The target is a tail protein from Paenibacillus, or possibly one domain of it, with this sequence: MLPYEEIRVAIVEGLQEATGGLVIEMNGGGKMPTGSFITYTIFGFEPVDGMAAITQDQDKRIRRETVTFTVSFNCYADDIDAAIVLAMTARDWFKMSGREVLKDTLDVVVTDIGDIQNRDLNIGEEWERRQGFDVEFRATDRVESPLNWIDTAPITKE

The starting design is a 78-residue helical minibinder: SRRRREAARLADEMIRLAAKIDPRFLEVVREAKAAGTRLAFRYARLQLDELAKNPPPETRGDIEEVRRLLVEHRRVTR

The two are predicted to dock like this:
């Protein structure tokens, strides 16, 4: 199984320390921000082109598959310049410290760090000012199953 | 001030509608009112937009009205 919660926590905690801002999942029950904040949404978990590797280890079959996923970040502050600086600071974490932490602790590879984009949203008679960027990752999905006569045989009794 | 009273009225109306939409969103709006900041209400709007992607049954009208109230609240507190 992909270590989703560990990956998520490492990103959230690392970004909060690097930026000093609150980092919140868009559809999670996050803490109410009192100042500037960053939202994130995780997309994908798609296999990389090519076949998954299946191996046997004693009494288990192990399926390893390289998957990619993207995290989209949006940065909010009281003014647009502060939102840009927040986005730059968050993005910089992935260039160095974040890349190292994710690789060393979780074997997650930062494969692309997107440019900061103005992601303003028209909300009727006003614009919502937000600055965002996407980061692409590669990780290993690992699934184990017990190996025995019944589980390995395609034969049904009926 | 009059602006503060109107902002409070708008927030109270949001709370009334949020109770008809979703209990988690209701708590978000209550917390945003307690915080009293523009960024807190911006967060509340973001949560409403997420909920609107897969809205509870028969709540689209209420969601649209809360969205309108959030815009008006932002104008009053500007």
């Amino acid at each position: 199984m992909l270590p989703y919660e560990e990956i998520r926590v490492a990103i959230v905690e690392g970004l909060q320390e690097a930026t000093g801002g609150l980092v919140i999942e868009m559809n999670g029950g996050g803490k109410m921000p009192t100042g500037s904040f960053i939202t994130y949404t995780i997309f994908g978990f798609e296999p990389v082109d090519g076949m998954a590797a299946i191996t046997q280890d004693q009494d288990k079959r192990i399926r390893r598959e390289t998957v990619t996923f993207t995290v989209s970040f949006n940065c909010y502050a009281d003014d647009i310049d502060a939102a840009i600086v927040l986005a730059m600071t968050a993005r910089d974490w992935f260039k160095m410290s974040g890349r190292e932490v994710l690789k060393d602790t979780l074997d997650v590879v930062v494969t692309d760090i997107g440019d900061i984009q103005n992601r303003d949203l028209n909300i009727g008679e006003e614009w919502e000012r937000r600055q965002g960027f996407d980061v692409e990752f590669r990780a290993t999905d690992r699934v184990e199953s017990p190996l025995n006569w019944i589980d390995t045989a395609p034969i049904t009794k009926e | 001030s009059r602006r503060r009273r109107e902002a409070a009225r708008l927030a109270d109306e949001m709370i009334r509608l949020a109770a008809k939409i979703d209990p988690r969103f209701l708590e978000v709006v209550r917390e945003a009112k307690a915080a009293g900041t523009r960024l807190a209400f911006r967060y509340a709007r973001l949560q409403l937009d997420e909920l609107a992607k897969n809205p509870p049954p028969e709540t689209r009208g209420d969601i649209e009205e809360v969205r309108r109230l959030l815009v008006e609240h932002r104008r009053v507190t500007r």

The effects described here come from computer-predicted structures assessed at the interface, and none is measured.

The binder leans mainly on its third helix. Its L39, Y43 and L46 gather around the target's F37, a strand residue in a nonpolar patch with I24 and Y76. Its E31 and A32, on helix 2, join A40 against the target's loop residue M32. To one side, binder arginines R45, R74 and R75 form salt bridges with the target's E128, E126 and E125, respectively.

The first trial is A40->Y + Q47->S, both on helix 3. A40 rests against the target's M32, and Q47 hydrogen-bonds to the backbone of its M26. Predicted binding of this mutant is diminished, and the starting design stays. No reliable bound arrangement emerges. Tyrosine may crowd M32, or serine may be too short to reach M26.

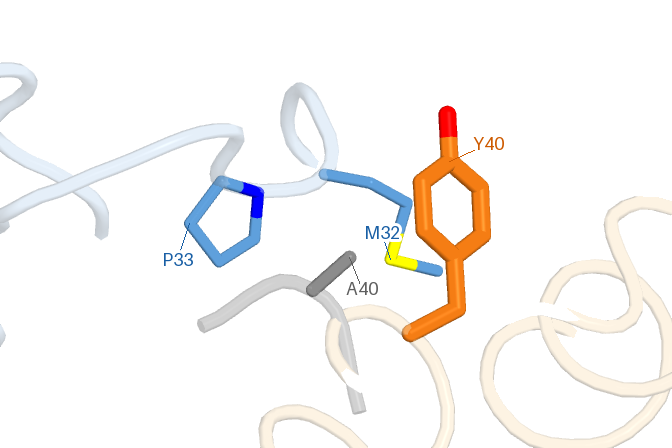
A40->Y beside the target's M32 and P33, with the old side chain gray, the new one orange and target residues blue. Throughout, dashed lines are the polar contacts of just the one model drawn; the discussion ignores those that don't recur across predictions.

Trial 2 makes V28->L + A40->S. V28, on helix 2, only grazes the target's M32, which A40 contacts directly. The takeaway is that predicted binding improves, making this the running best. Both new residues pack against M32, and the binder's R42 gains a hydrogen bond to the target's R129 backbone. The longer leucine plausibly encloses the methionine better while serine stays small enough to fit, though their contributions cannot be separated.

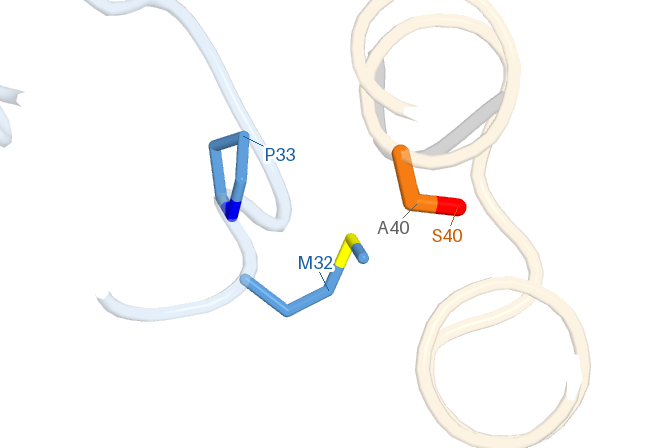
A40->S with the target's M32 and P33.

Trial 3 tries R42->E + Q47->A. R42 bonds to the backbone of the target's A77 and R129 and pairs with E128, while Q47 now just brushes M26 and N27. The variant is predicted to bind far worse and is dropped. The model cannot place it with confidence. A likely contributor is repulsion between the new glutamate and E128.

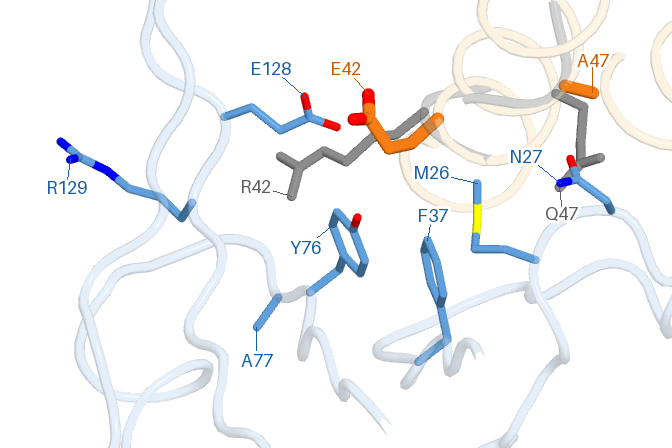
R42->E + Q47->A overlaid on the earlier pose, near the target's M26, N27, A77, E128 and R129.

Trial 4 combines L28->F + Q47->K + R78->L. L28 lies against the target's M32, Q47 skims M26 and N27, and the terminal R78 forms a salt bridge with E126. Engagement with the target likely fades sharply, so the running best stands. Without a dependable pose, the cause is open: phenylalanine could overfill the space beside M32, and leucine cannot pair with an acid.

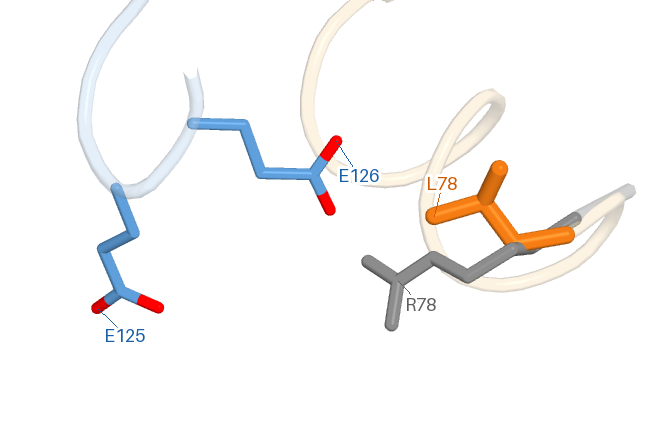
R78->L with the target's E125 and E126.

Trial 5 makes Y43->R + R45->L. Y43 nestles among the target's I24, M32, P33 and F37, whereas R45 hardly reaches I123. With these edits the modelled complex weakens greatly, and neither is kept. No clear binding geometry remains. Replacing an aromatic ring with a charge in such nonpolar surroundings is the more probable cause.

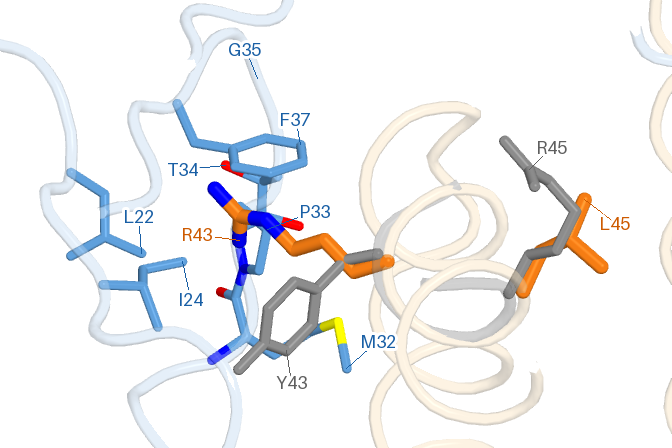
Y43->R + R45->L overlaid on the earlier pose, near the target's I24, M32, P33 and F37.

In trial 6 the binder is changed by L39->W + R75->K. L39 fits against the target's G35, F37, A77 and D78, and R75 pairs with E125. What follows is severe impairment of predicted binding, and the variant is discarded. Its placement is uncertain. Since lysine preserves the charge, suspicion falls more on tryptophan, which may not fit where leucine does.

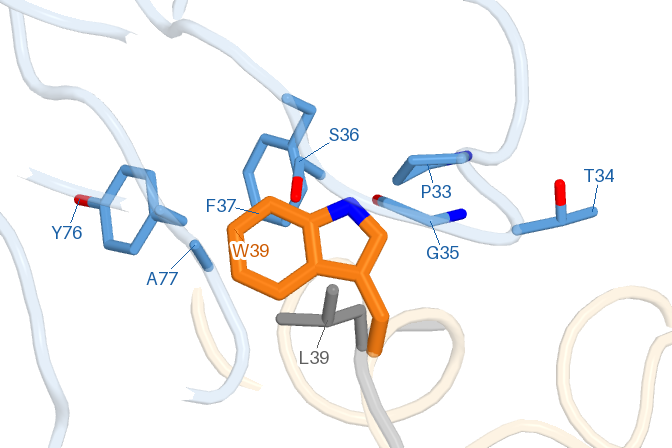
L39->W overlaid on the earlier pose, near the target's G35, F37, Y76 and A77.

Trial 7 pairs L39->P + V71->W, changing that same leucine and a helix 4 valine that lightly touches the target's I123. Computed binding is diminished, leaving the running best unchanged. Proline contacts the target's P33, T34, G35 and F37 but not A77 or D78, and tryptophan lies against E125. The binder's S40 gains a backbone bond to P33, while its E31 leaves M32 and its R42 releases A77. The start of helix 3 seems to settle differently, perhaps because proline lacks leucine's reach.

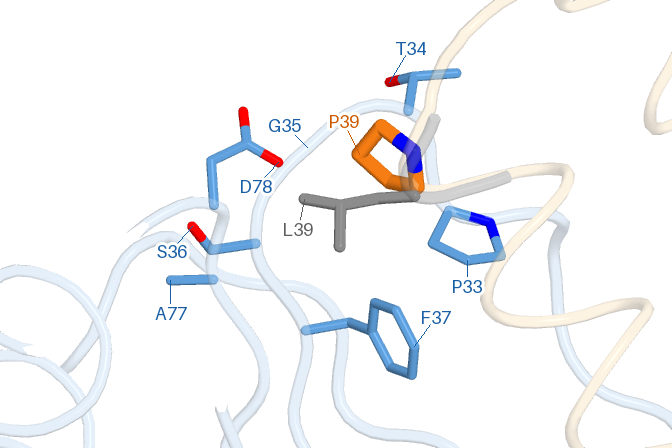
L39->P with the target's P33, T34, G35, F37, A77 and D78.

Trial 8 brings together L28->F + Y43->R + E50->D. L28 and Y43 both contact the target's M32, while E50 rests on M26 and hydrogen-bonds to N27. Here predicted binding deteriorates badly, and nothing carries forward. No trustworthy pose is found. Two of these edits recur from earlier setbacks, which casts doubt on both without isolating either, and the shorter aspartate may also miss N27.

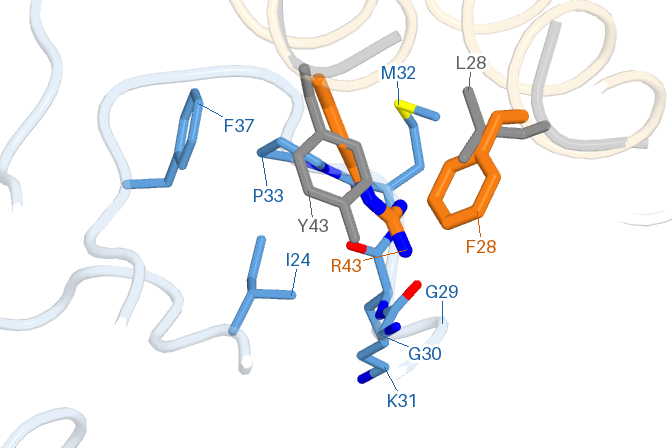
Y43->R + L28->F overlaid on the earlier pose, near the target's I24, M32, P33 and F37.

Trial 9 is A35->V + L46->Y. A35, on helix 2, sits at the fringe of the target's M32 and T34, and L46 presses on F37 and Y76. This variant is expected to bind far worse and is set aside. The model finds no convincing fit. Both edits add bulk, which may hold the helices away from the target's aromatic patch.

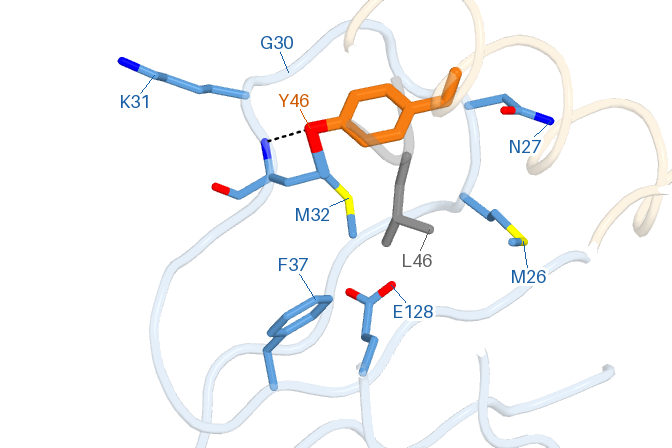
L46->Y with the target's M26, N27, M32 and F37.

Trial 10 makes Q47->E + R78->I, at the glutamine bordering the target's M26 and N27 and the arginine paired with E126. Engagement likely falls steeply, and the running best holds. No pose is well supported. Both edits make the binder more negative, which probably suits this acidic target poorly.

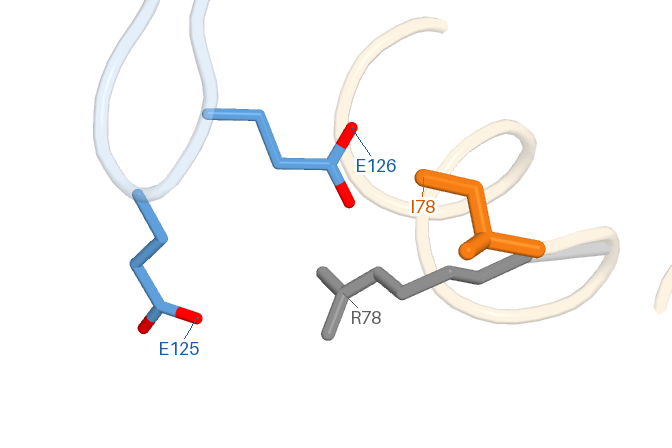
R78->I overlaid on the earlier pose, near the target's E125 and E126.

Trial 11 applies L39->G + L46->A to the leucines flanking the target's F37. Owing to these edits the predicted complex weakens, so both leucines stay. Glycine makes a backbone hydrogen bond with the target's T34, and alanine touches M26 and Y76, but neither reaches F37. The binder's L28 and A32 also lose M32. New backbone bonds apparently do not repay the lost nonpolar packing.

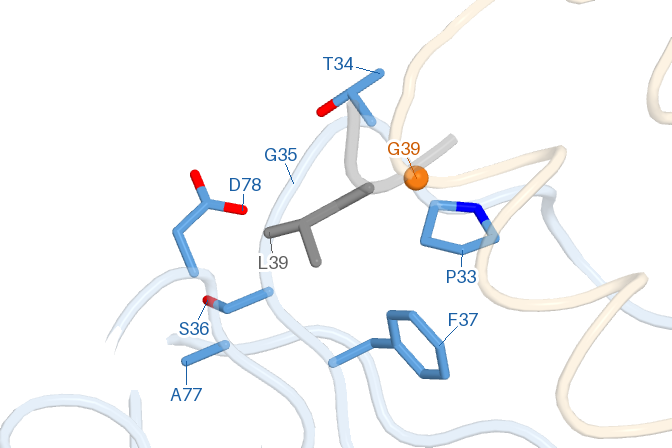
L39->G with the target's T34, G35, F37, A77 and D78.

Trial 12 introduces S40->N + R74->Q. S40 abuts the target's M32, while R74, on helix 4, pairs with E126 and bonds to the W127 backbone. The predicted consequence is a large impairment, and the edits are dropped. The binder has no well-defined placement. Asparagine may be too large and polar beside M32, and glutamine gives up a salt bridge, possibly with nothing in return.

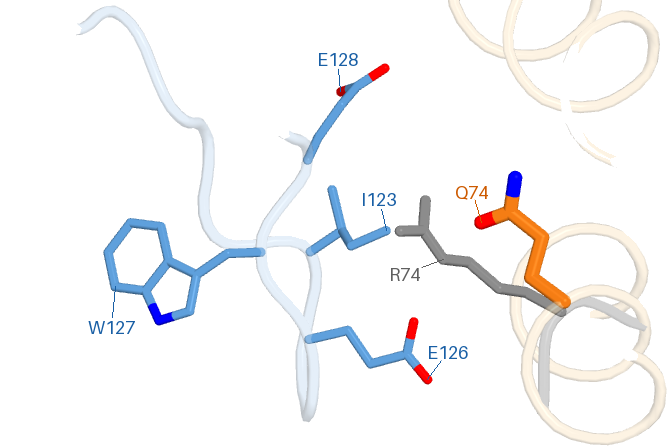
R74->Q overlaid on the earlier pose, near the target's I123, E126, W127 and E128.

Trial 13 is L39->H + S40->L + R78->K, at residues that meet the target's F37, M32 and E126, respectively. Modelled binding is greatly diminished, and the running best remains. The complex is not confidently predicted. Histidine is a more polar, flatter substitute for leucine, and position 40 again receives a larger side chain, so either could disturb the fit.

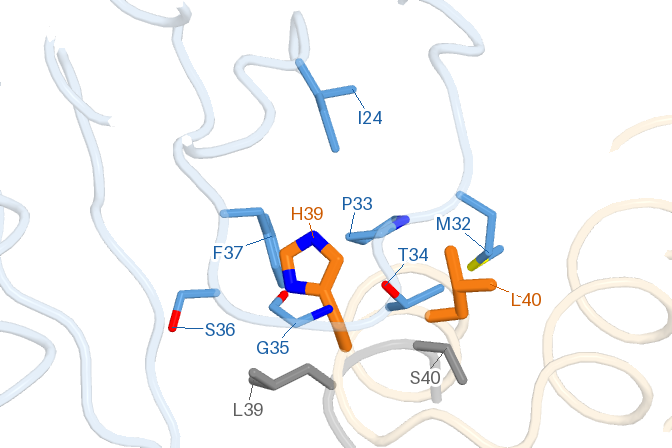
L39->H + S40->L overlaid on the earlier pose, near the target's M32, P33, G35 and F37.

Trial 14 combines A32->V + L39->Y + R74->Y. A32 touches the target's M32, L39 sits by F37, and R74 holds E126 and W127. Predicted binding deteriorates markedly, and the variant is not kept. With no credible pose, blame is hard to assign, though every replacement of L39 so far has accompanied a decline.

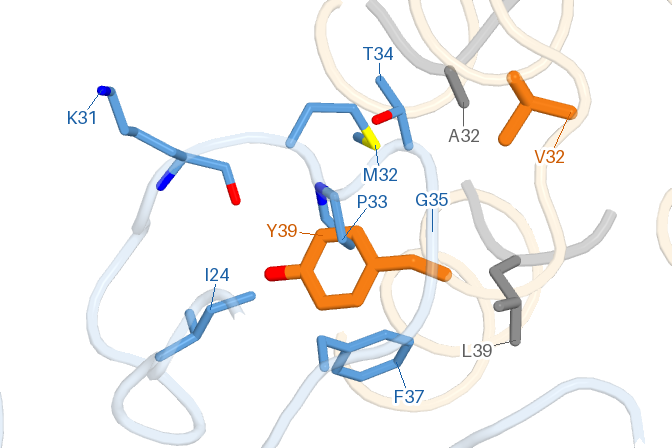
L39->Y + A32->V overlaid on the earlier pose, near the target's M32, P33, G35 and F37.

Trial 15 makes E31->Q + R74->F. E31 lies along the target's M32, and R74 again starts from its bonds with E126 and W127. This variant is predicted to bind better and becomes the running best. Glutamine keeps the M32 contact without a negative charge, phenylalanine packs against the target's I123, and the binder's L39 picks up Y76. Nonpolar contact may compensate for the exposed salt bridge. The similar tyrosine fared poorly here, but it came with different companion edits.

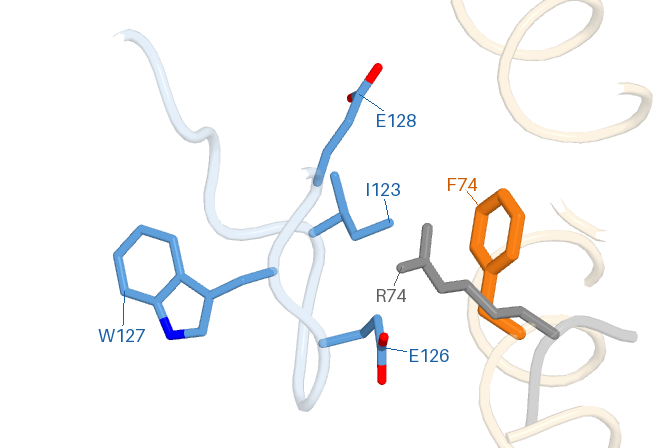
R74->F with the target's I123, E126, W127 and E128.

Trial 16 tries R42->I + T59->V + L70->F. R42 bonds to the target's A77 backbone and leans on E128, while T59, in a loop, and L70, on helix 4, make no lasting target contact. Engagement likely intensifies substantially, and all three edits are kept. Isoleucine packs against the target's Y76, I123 and E128. The binder's R38 takes over the E128 salt bridge from R45, which now bonds to the N122 backbone, and V71 meets G124. Isoleucine plausibly links the aromatic patch to I123, as glutamate could not. V59 and F70 still lack steady target contacts, but may help by shaping the binder.

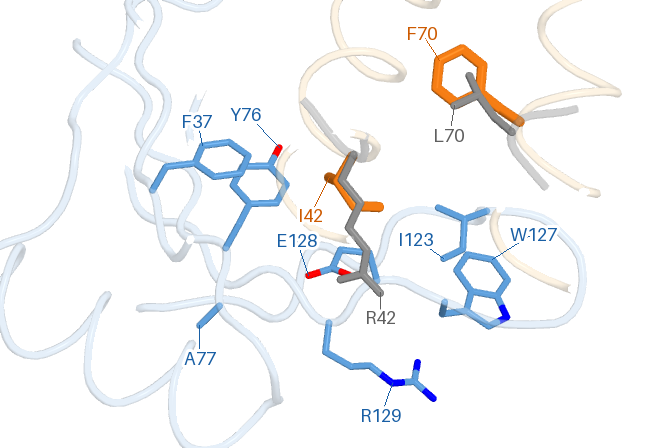
R42->I + L70->F with the target's F37, Y76, I123 and E128.

The best design overall carries V28->L + E31->Q + A40->S + R42->I + T59->V + L70->F + R74->F. It has a confidently modelled interface and is predicted to bind far better than the start. Its sequence is: SRRRREAARLADEMIRLAAKIDPRFLELVRQAKAAGTRLSFIYARLQLDELAKNPPPEVRGDIEEVRRLFVEHFRVTR

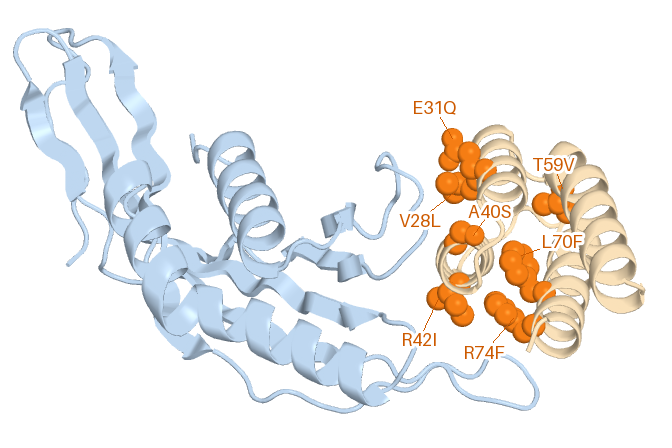
The whole final complex, with the target pale blue, the binder pale orange and side chains that differ from the start as orange spheres.

The predictions favor a continuous nonpolar face on helix 3: leucines at binder positions 39 and 46 and tyrosine at 43, around the target's F37, with isoleucine at 42 reaching Y76 and I123. Phenylalanine at 74 extends that cover on I123. The target's M32 is best enclosed by the binder's L28, Q31 and small residues at 32 and 40. Polar groups suit the rim, with Q47 bonding to the target's M26 backbone and R38 and R78 meeting its E128 and E125.

The predictions disfavor enlarging or shrinking the central leucines, putting a charge at 43, adding bulk around the target's M32 beyond leucine at 28, and placing an acid near its glutamate-rich loop. Because every edit was tested in combination, these preferences are inferences from patterns across the trials.